Biochemist: The target is a DUF4412 domain-containing protein from the Bacteroidota/Chlorobiota group.

Target sequence: MRIRLFILGTIAAMLLSCGQKADKNSSNPDATAKEIAQEIADTKSYYIEYKTTMDMQGMKSTSVSKQWIDIKNDRLVMETETENEMMGQKTKESALTIGKDGYTYVISLTNKTGLKMKSDGNEEDPMDNIKPDDNETFRQMIEKEGGKIIGNEDFLGKNCIVIEMTSEGTTMKMWYYKGIPLKMTSDAYVMEAVKFEEGISIPDSKLEIPEDITISEMPVMN

Starting minibinder: MKILEKFNKRFADADDDDLDEILSLLGLIPPSSNSSSSFLKESRIQFKIFAKVSLIFLKAAKKL

Backbone model:
Amino acid sequence: MRIRLFILGTIAAMLLSCGQKADKNSSNPDATAKEIAQEIADTKSYYIEYKTTMDMQGMKSTSVSKQWIDIKNDRLVMETETENEMMGQKTKESALTIGKDGYTYVISLTNKTGLKMKSDGNEEDPMDNIKPDDNETFRQMIEKEGGKIIGNEDFLGKNCIVIEMTSEGTTMKMWYYKGIPLKMTSDAYVMEAVKFEEGISIPDSKLEIPEDITISEMPVMN
Amino acid sequence: MKILEKFNKRFADADDDDLDEILSLLGLIPPSSNSSSSFLKESRIQFKIFAKVSLIFLKAAKKL
């Protein structure tokens, strides 16, 4: 399996929880980008726990990912347990991702190896220079990239914008609450948040890099 | 926000070898199996779709 699905569900799920009482614009795809941005930008900290299953071509994968996200202090911790099965053979993997001090550490606890990546560079990105028109709606932004808004649906008691996008014959459906995906599906893949708690800080002990890990530094690429 | 943003951008722009290395570390592809290329290709496509939608939200949030 290419199990980027767990990375996708884990990492991109970090678009922002707004712990604010305002979900009137963040759930309205016809609000302007400026109106939605105010609700999204007040993101503070949250805990989210995902369950993911994948069943494709005789490979089965299940995982649980526990994530502590601290937007204001630019820190995160993700703990992932994955069970893979292929042709009756089961393997278990345990992984840890820690973001702090301008670095992201991606660690296999199973293999005792990891990768350190710099995350605070000032590199220019074409997306960094793109500004939406003040009157452009979120729907227009999605449609410009080939996606479509299906509507709104409650999930975990949260009103989500549901987005569908197809590329290269693959269709994904995604439920976003204030920029946080709570559910994602494709033909062979289901990711669902099973717990979501706003206002949760990261326990200090979880930010410690384990001592017995061989960590390689990935070069900064522009 | 920076860590999340840069991590997503790195995956959106990563070549397949770098991405496969990270996936392997996370236990998300079987170690050293010659993974089916269709399995890998499907996962890469899903990642690109998800990264694109996530970046649209980031772009909206940067309006402030």

Structural biologist: Every structure and binding outcome here is a prediction, with no affinity measurement behind it.

Biochemist: What happens with Leu40Asp, Arg44Asp and Ile49Ser, all in the binder's third helix?

Structural biologist: Leu40 has no lasting contact, Arg44 sits near the target's like-charged Arg4, and Ile49 rests against target Met165, Ser167, Thr170 and Met172. The modelled interaction gets weaker, and the variant cannot be placed reliably. Losing isoleucine's nonpolar bulk may contribute, though the replacements cannot be separated.

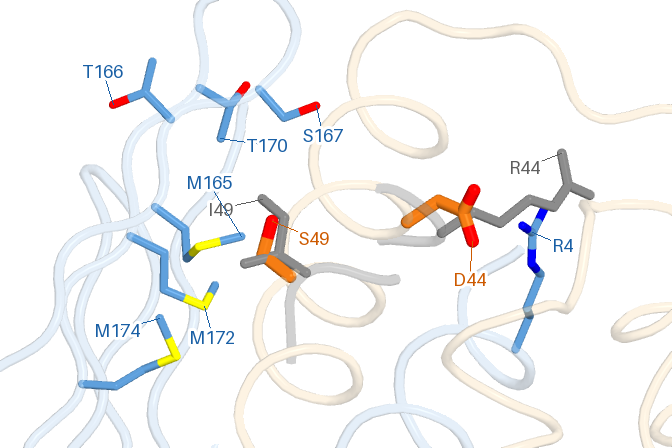
Ile49Ser and Arg44Asp with target Arg4, Met165 and Met172, showing old side chains in gray, new ones in orange and target residues in blue. Throughout, dashed lines are the polar contacts of just the one model drawn; the text goes by what most predictions agree on, which may be fewer bonds.

Biochemist: And Pro30Val, Glu42Ser and Lys62Tyr on the starting design?

Structural biologist: Loop residue Pro30 touches target Met59. In the third helix, Glu42 meets target Met56 and hydrogen-bonds to Thr170, while Lys62 grazes Asp128. Predicted affinity is essentially unchanged. Val30 loses contact, and Ser42 and Tyr62 only brush the target, suggesting that the original contacts contribute little.

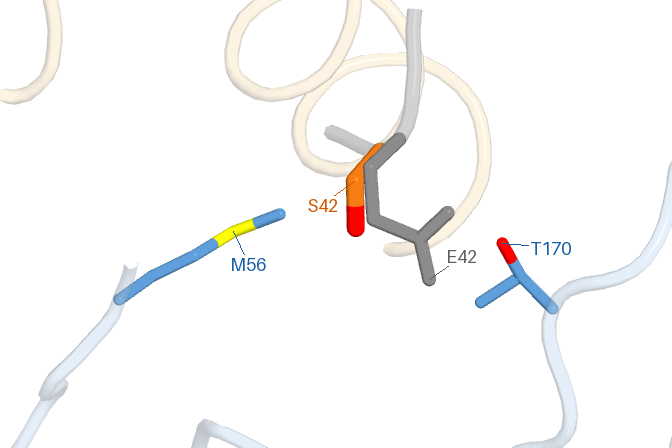
Glu42Ser beside target Met56 and Thr170.

Biochemist: How about Leu4Ala, Leu19Ile and Phe57Tyr, one in each helix?

Structural biologist: Leu4 touches target Met14 and Leu76, Leu19 meets Arg4, and Phe57 lies among Phe138, Ile163, Tyr176 and Gly179. By the model, binding is about as likely as before. The binder repositions, with Ala4 and Ile19 out of contact. Tyr57 keeps all of phenylalanine's partners except Ile163, so another aromatic ring seems acceptable.

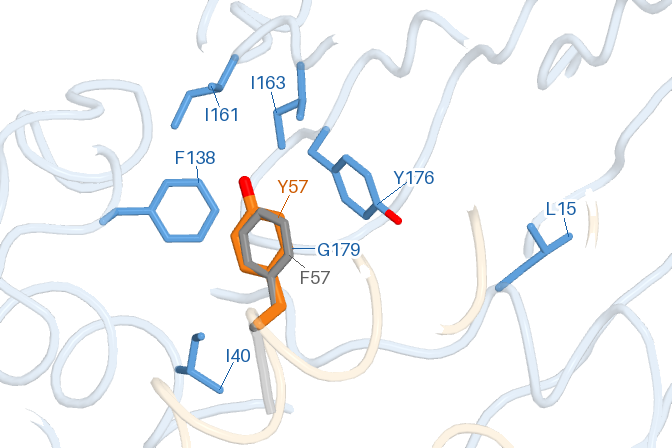
Phe57Tyr among target Phe138, Ile163, Tyr176 and Gly179.

Biochemist: What if that same ring is replaced by a charge, with Phe57Lys alone?

Structural biologist: That is expected to reduce affinity. Of the ring's partners, lysine keeps only target Gly179, and binder Val53 also loses target Ile163. A flexible, charged chain probably fills this hydrophobic site poorly.

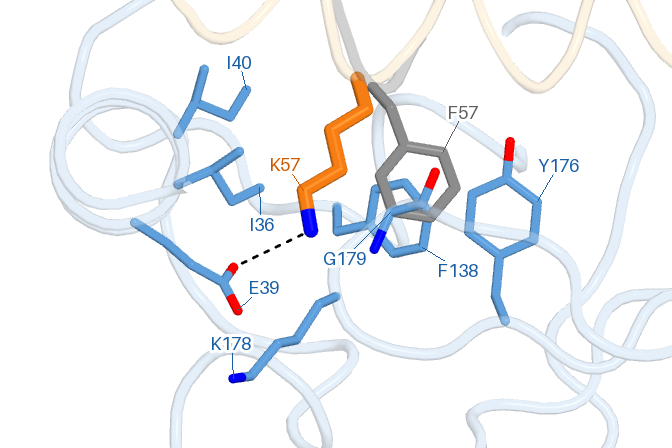
Phe57Lys near target Phe138, Tyr176 and Gly179.

Biochemist: What does Leu25His do in the second helix?

Structural biologist: Leu25 lies across target strand residues Val106, Thr113, Gly114 and Leu115. The modelled interaction gets stronger, making this the working design. Histidine keeps those neighbours and adds a hydrogen bond to Thr113, so it plausibly suits a surface that mixes nonpolar groups with a hydroxyl. Binder Ser54 also gains a backbone hydrogen bond to target Tyr176.

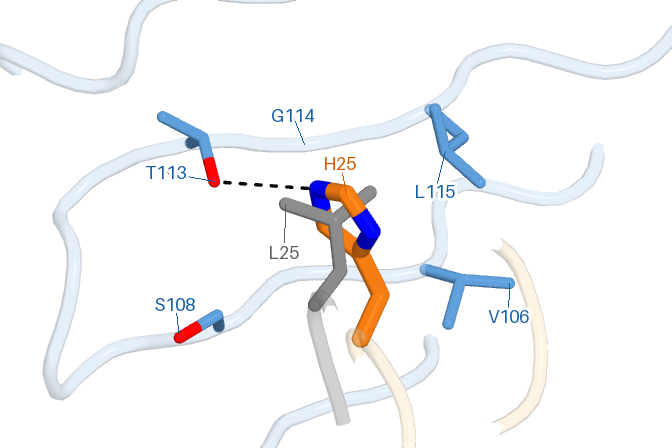
Leu25His against target Val106, Thr113, Gly114 and Leu115.

Biochemist: From there, what about His25Tyr, Pro31Asn and Ser43Trp?

Structural biologist: His25 has its bond to target Thr113, loop residue Pro31 touches Glu93, and third-helix Ser43 skims Met54. This variant is less likely to bind, by the model. Trp43 rests on target Met54 and Tyr189, but Asn31 loses contact, and Tyr25 covers the same patch without the hydrogen bond. That missing bond is one possible cause.

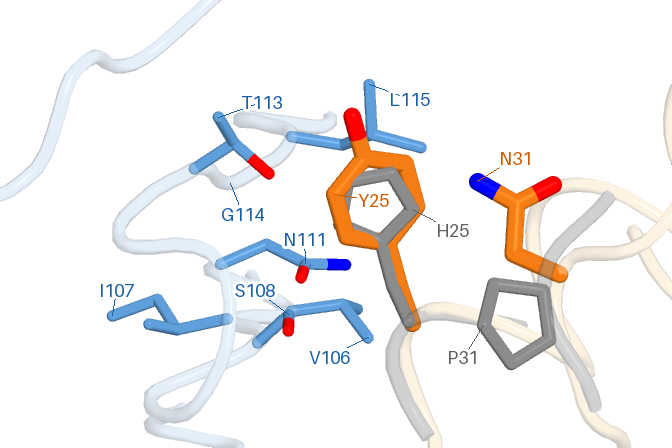
His25Tyr and Pro31Asn near target Val106, Asn111, Thr113 and Leu115.

Biochemist: Does Asp13Glu in the first helix matter?

Structural biologist: Asp13 has no consistent partner, and expected affinity stays about level. Glutamate keeps the charge and just reaches target Met221, probably too lightly to count.

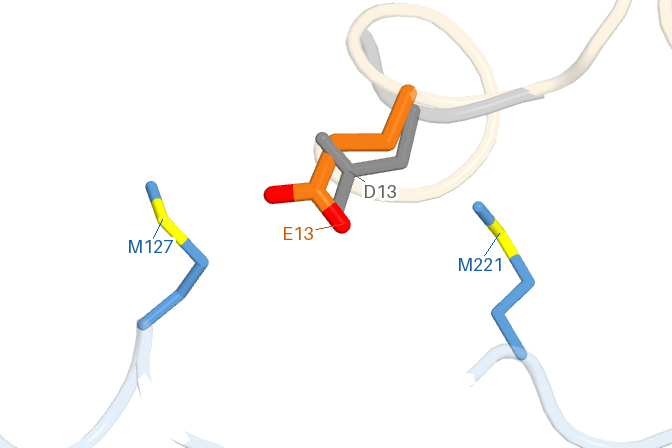
Asp13Glu near target Met127 and Met221.

Biochemist: How do Met1Glu, Pro31Glu and Ser38Leu fare?

Structural biologist: Met1, at the binder's tip, touches target Ile71, Pro31 meets Glu93, and third-helix Ser38 grazes Met56 and Gln57. The modelled interaction gets much weaker. Glu1 keeps Ile71 and adds a backbone hydrogen bond to target Asp74, Glu31 bonds to Asn111, and Leu38 leans on Met56 and Gln57. However, binder His25 loses its packing against target Thr113. Placing acids near the target's Asp74 and Glu93 might be costly, but no single cause stands out.

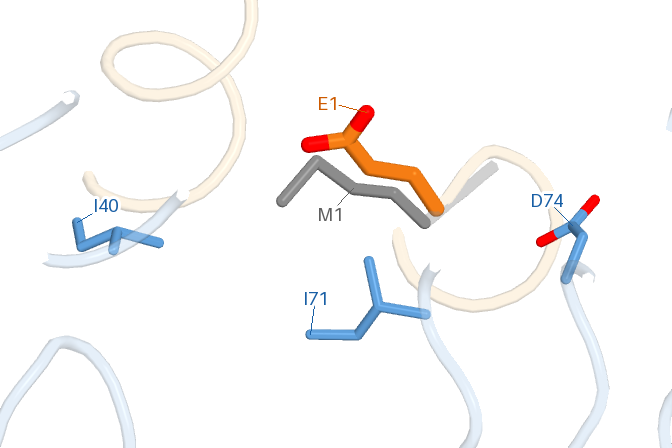
Met1Glu beside target Ile40, Ile71 and Asp74.

Biochemist: And Ala61Leu, late in the third helix?

Structural biologist: Ala61 touches target Ile40. Predicted binding hardly moves. Leucine also reaches Ala37 and Ala41 on that target helix, while binder Ala60 loses target Met141, so gains and losses may cancel.

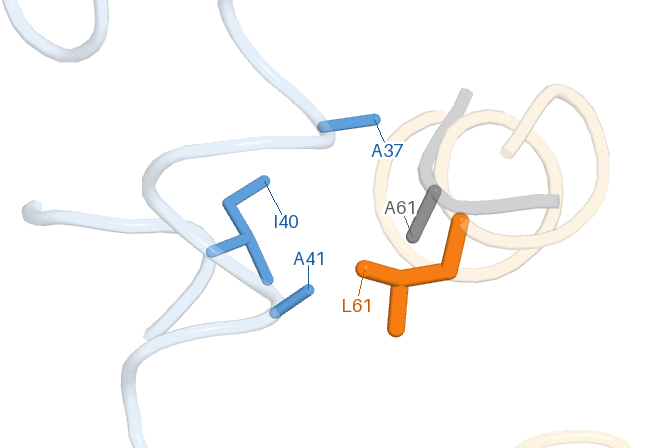
Ala61Leu against target Ala37, Ile40 and Ala41.

Biochemist: What does the model make of Phe57Ile?

Structural biologist: In the working design, Phe57 contacts target Ile40, Phe138, Ile163, Tyr176 and Gly179. The replacement is expected to reduce affinity. The binder settles differently, isoleucine misses Ile40 and Ile163, and binder Val53 and Ile56 each lose a partner. Taken with the lysine and tyrosine variants, this suggests the site wants a broad ring as well as hydrophobicity.

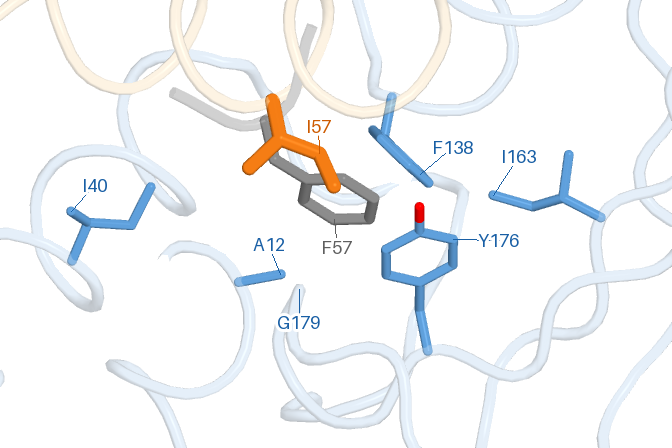
Phe57Ile among target Ile40, Phe138, Ile163 and Tyr176.

Biochemist: What about Met1Tyr with Asp18Val?

Structural biologist: Met1 rests on target Ile71, and second-helix Asp18 on Met218. Binding becomes less likely, by the model. Tyr1 keeps Ile71 and gains a backbone bond to target Asp74, while Val18 meets Met221 instead of Met218. Binder Arg10 moves its hydrogen bond from the backbone of target Pro219 to that of Lys118. This rearrangement may hurt, though neither replacement is isolated.

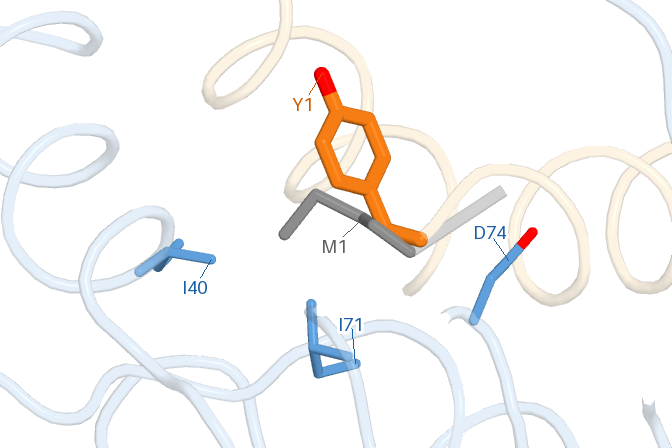
Met1Tyr beside target Ile40, Ile71 and Asp74.

Biochemist: And Leu4Asp on its own?

Structural biologist: Leu4, in the first helix, touches target Leu76. The modelled interaction weakens. Aspartate forms a salt bridge with target Arg4, but the binder moves, losing Met1's contact with target Ile71 and the backbone bonds from Lys2 and Ile3 to target Asp74. Since alanine was tolerated here in combination, the charge is a likelier problem than the missing leucine.

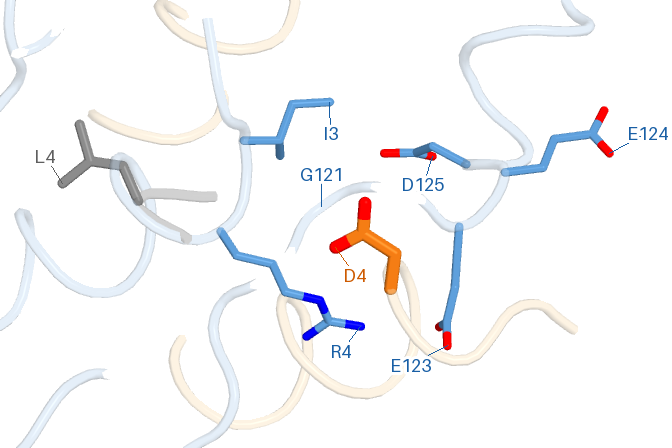
Leu4Asp near target Arg4 and Asp125, with the old binder laid onto the new pose.

Biochemist: What comes of Phe39Trp, early in the third helix?

Structural biologist: Phe39 sits among target Met54, Met56 and Met59. The replacement is expected to enhance affinity, and it joins the working design. Tryptophan trades Met54 for Met86, and its larger ring probably suits these pliable, polarizable methionines. Binder Ser38 also regains a hydrogen bond to target Gln57, and Lys63 a salt bridge to Asp134.

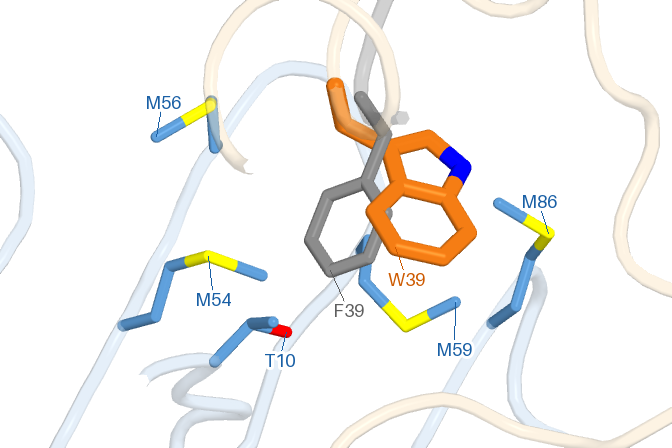
Phe39Trp among target Met54, Met56, Met59 and Met86.

Biochemist: How about Phe7Tyr with Leu26Ala?

Structural biologist: First-helix Phe7 lies on target Thr104, Val106 and Met117, and second-helix Leu26 also touches Val106. The pair is more likely to bind, by the model, so both carry forward. Tyr7 leaves Val106 and adds target Met78 and Thr97, while Ala26 only skims the strands. Tyrosine may suit the threonine-rich surface, or alanine may relieve crowding; their shares are unknown.

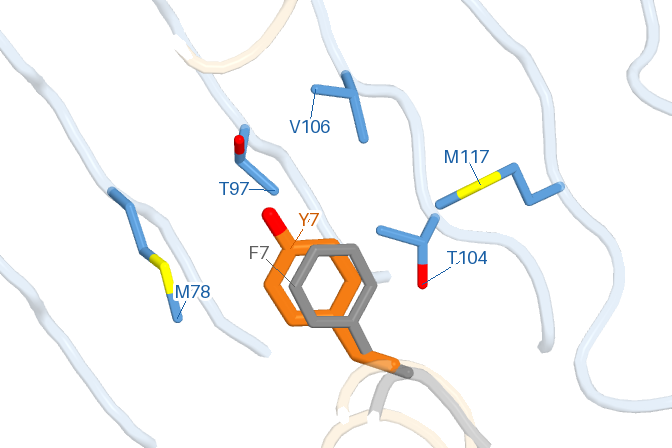
Phe7Tyr with target Met78, Thr97, Thr104 and Met117.

Biochemist: What happens with Pro30Glu, Glu42Phe and Ala60Ile?

Structural biologist: Pro30 touches target Met59 and Asn84, Glu42 meets Met56, and third-helix Ala60 meets Met141. Expected affinity falls sharply. Phe42 spreads to target Met54, Thr170, Ala188 and Tyr189, and Ile60 to Ala33, Ile36, Ala37 and Phe138. Yet Glu30 nearly lets go, binder Trp39 loses target Met86, and Ile49 loses Thr170. The added bulk may disturb existing packing, although the contacts don't explain so large a drop.

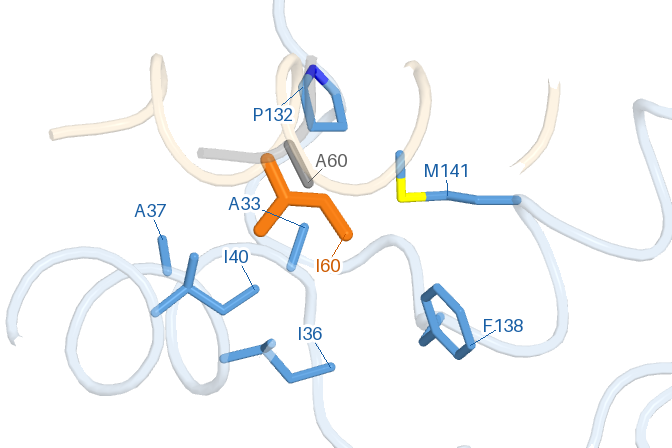
Ala60Ile among target Ala33, Ile36, Phe138 and Met141.

Biochemist: And Lys59Arg, in the same helix?

Structural biologist: Lys59 touches target Ile130 and forms a salt bridge with Asp128. The modelled interaction stays much the same. Arginine meets target Met127 instead, while binder Lys6 gains a bridge to target Asp125, so these charge pairs may be interchangeable.

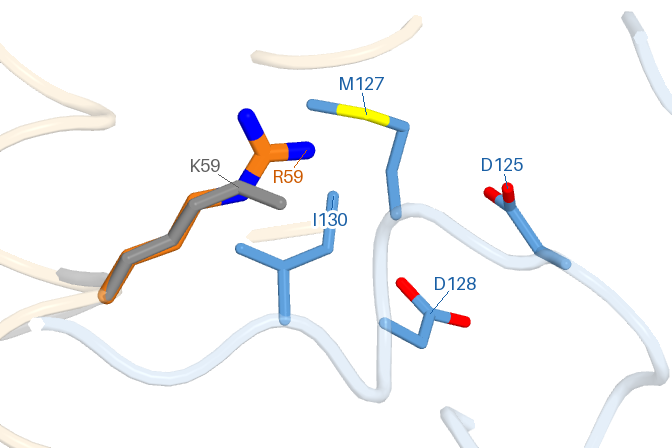
Lys59Arg near target Asp125, Met127, Asp128 and Ile130.

Biochemist: What about Gln46Leu, Phe50Gln and Ser54Asn, along one face of the third helix?

Structural biologist: Gln46 touches target Thr170 and Met172 and hydrogen-bonds to Ser186. Phe50 rests on target Pro181, Met184 and Met191, and Ser54 bonds to Tyr176. Together they strengthen the modelled interaction, and all are kept. Leu46 lies against target Met56, Thr170, Met172 and Tyr189. Gln50 meets Met172 and Met184 and hydrogen-bonds to Tyr189, while Asn54 keeps a bond to Tyr176. Exchanging the polar and nonpolar positions may match this surface better, but no replacement earns individual credit.

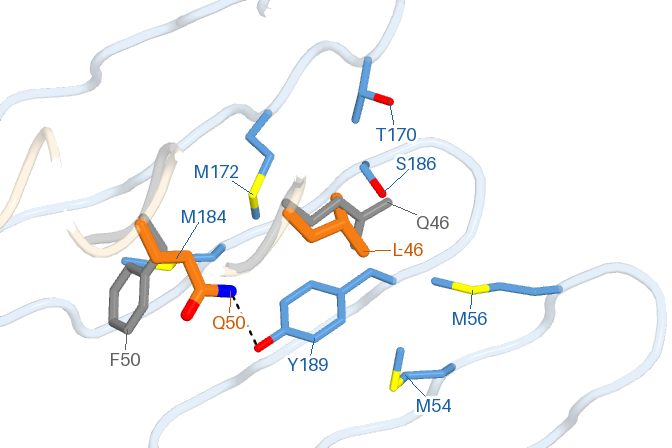
Gln46Leu and Phe50Gln with target Met56, Met172, Met184 and Tyr189.

Biochemist: Which design comes out best overall?

Structural biologist: That last variant, carrying Phe7Tyr, Leu25His, Leu26Ala, Phe39Trp, Gln46Leu, Phe50Gln and Ser54Asn. By the model, it is far more likely to bind than the start, and its interface is predicted with confidence.

Final sequence: MKILEKYNKRFADADDDDLDEILSHAGLIPPSSNSSSSWLKESRILFKIQAKVNLIFLKAAKKL

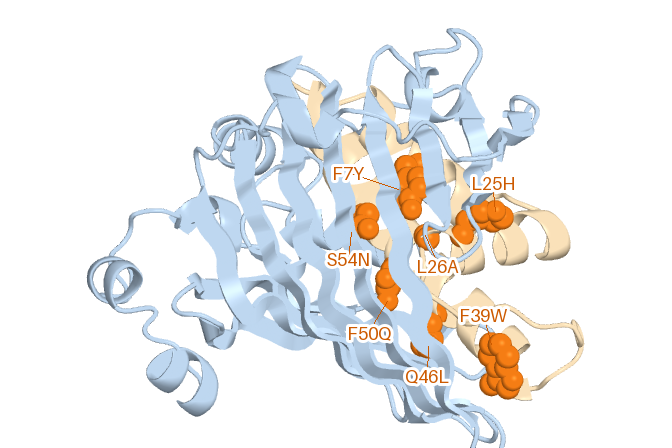
The final complex, with the target pale blue, the binder pale orange and side chains that differ from the start as orange spheres.

Biochemist: So what does this target want from a binder?

Structural biologist: The predictions favor a long third helix with nonpolar side chains at binder positions 46, 49, 53 and 56, covering the target's methionine-rich strands and the helix bearing Phe138. They favor tryptophan at 39 among the methionines, an aromatic ring at 57, and histidine at 25 to bond with target Thr113. The binder's N-terminal backbone stays bonded to target Asp74. With support only from combinations, they also favor tyrosine at 7 with alanine at 26, and leucine at 46 with amides at 50 and 54 facing target Tyr189 and Tyr176.

They disfavor lysine or isoleucine at 57 and aspartate at 4. Less certainly, they argue against replacing Met1, shrinking Ile49, or combining bulk at 42 and 60 with an acid at 30. Positions 13, 59 and 61 tolerate the replacements tried, and extra contacts alone do not ensure stronger predicted binding.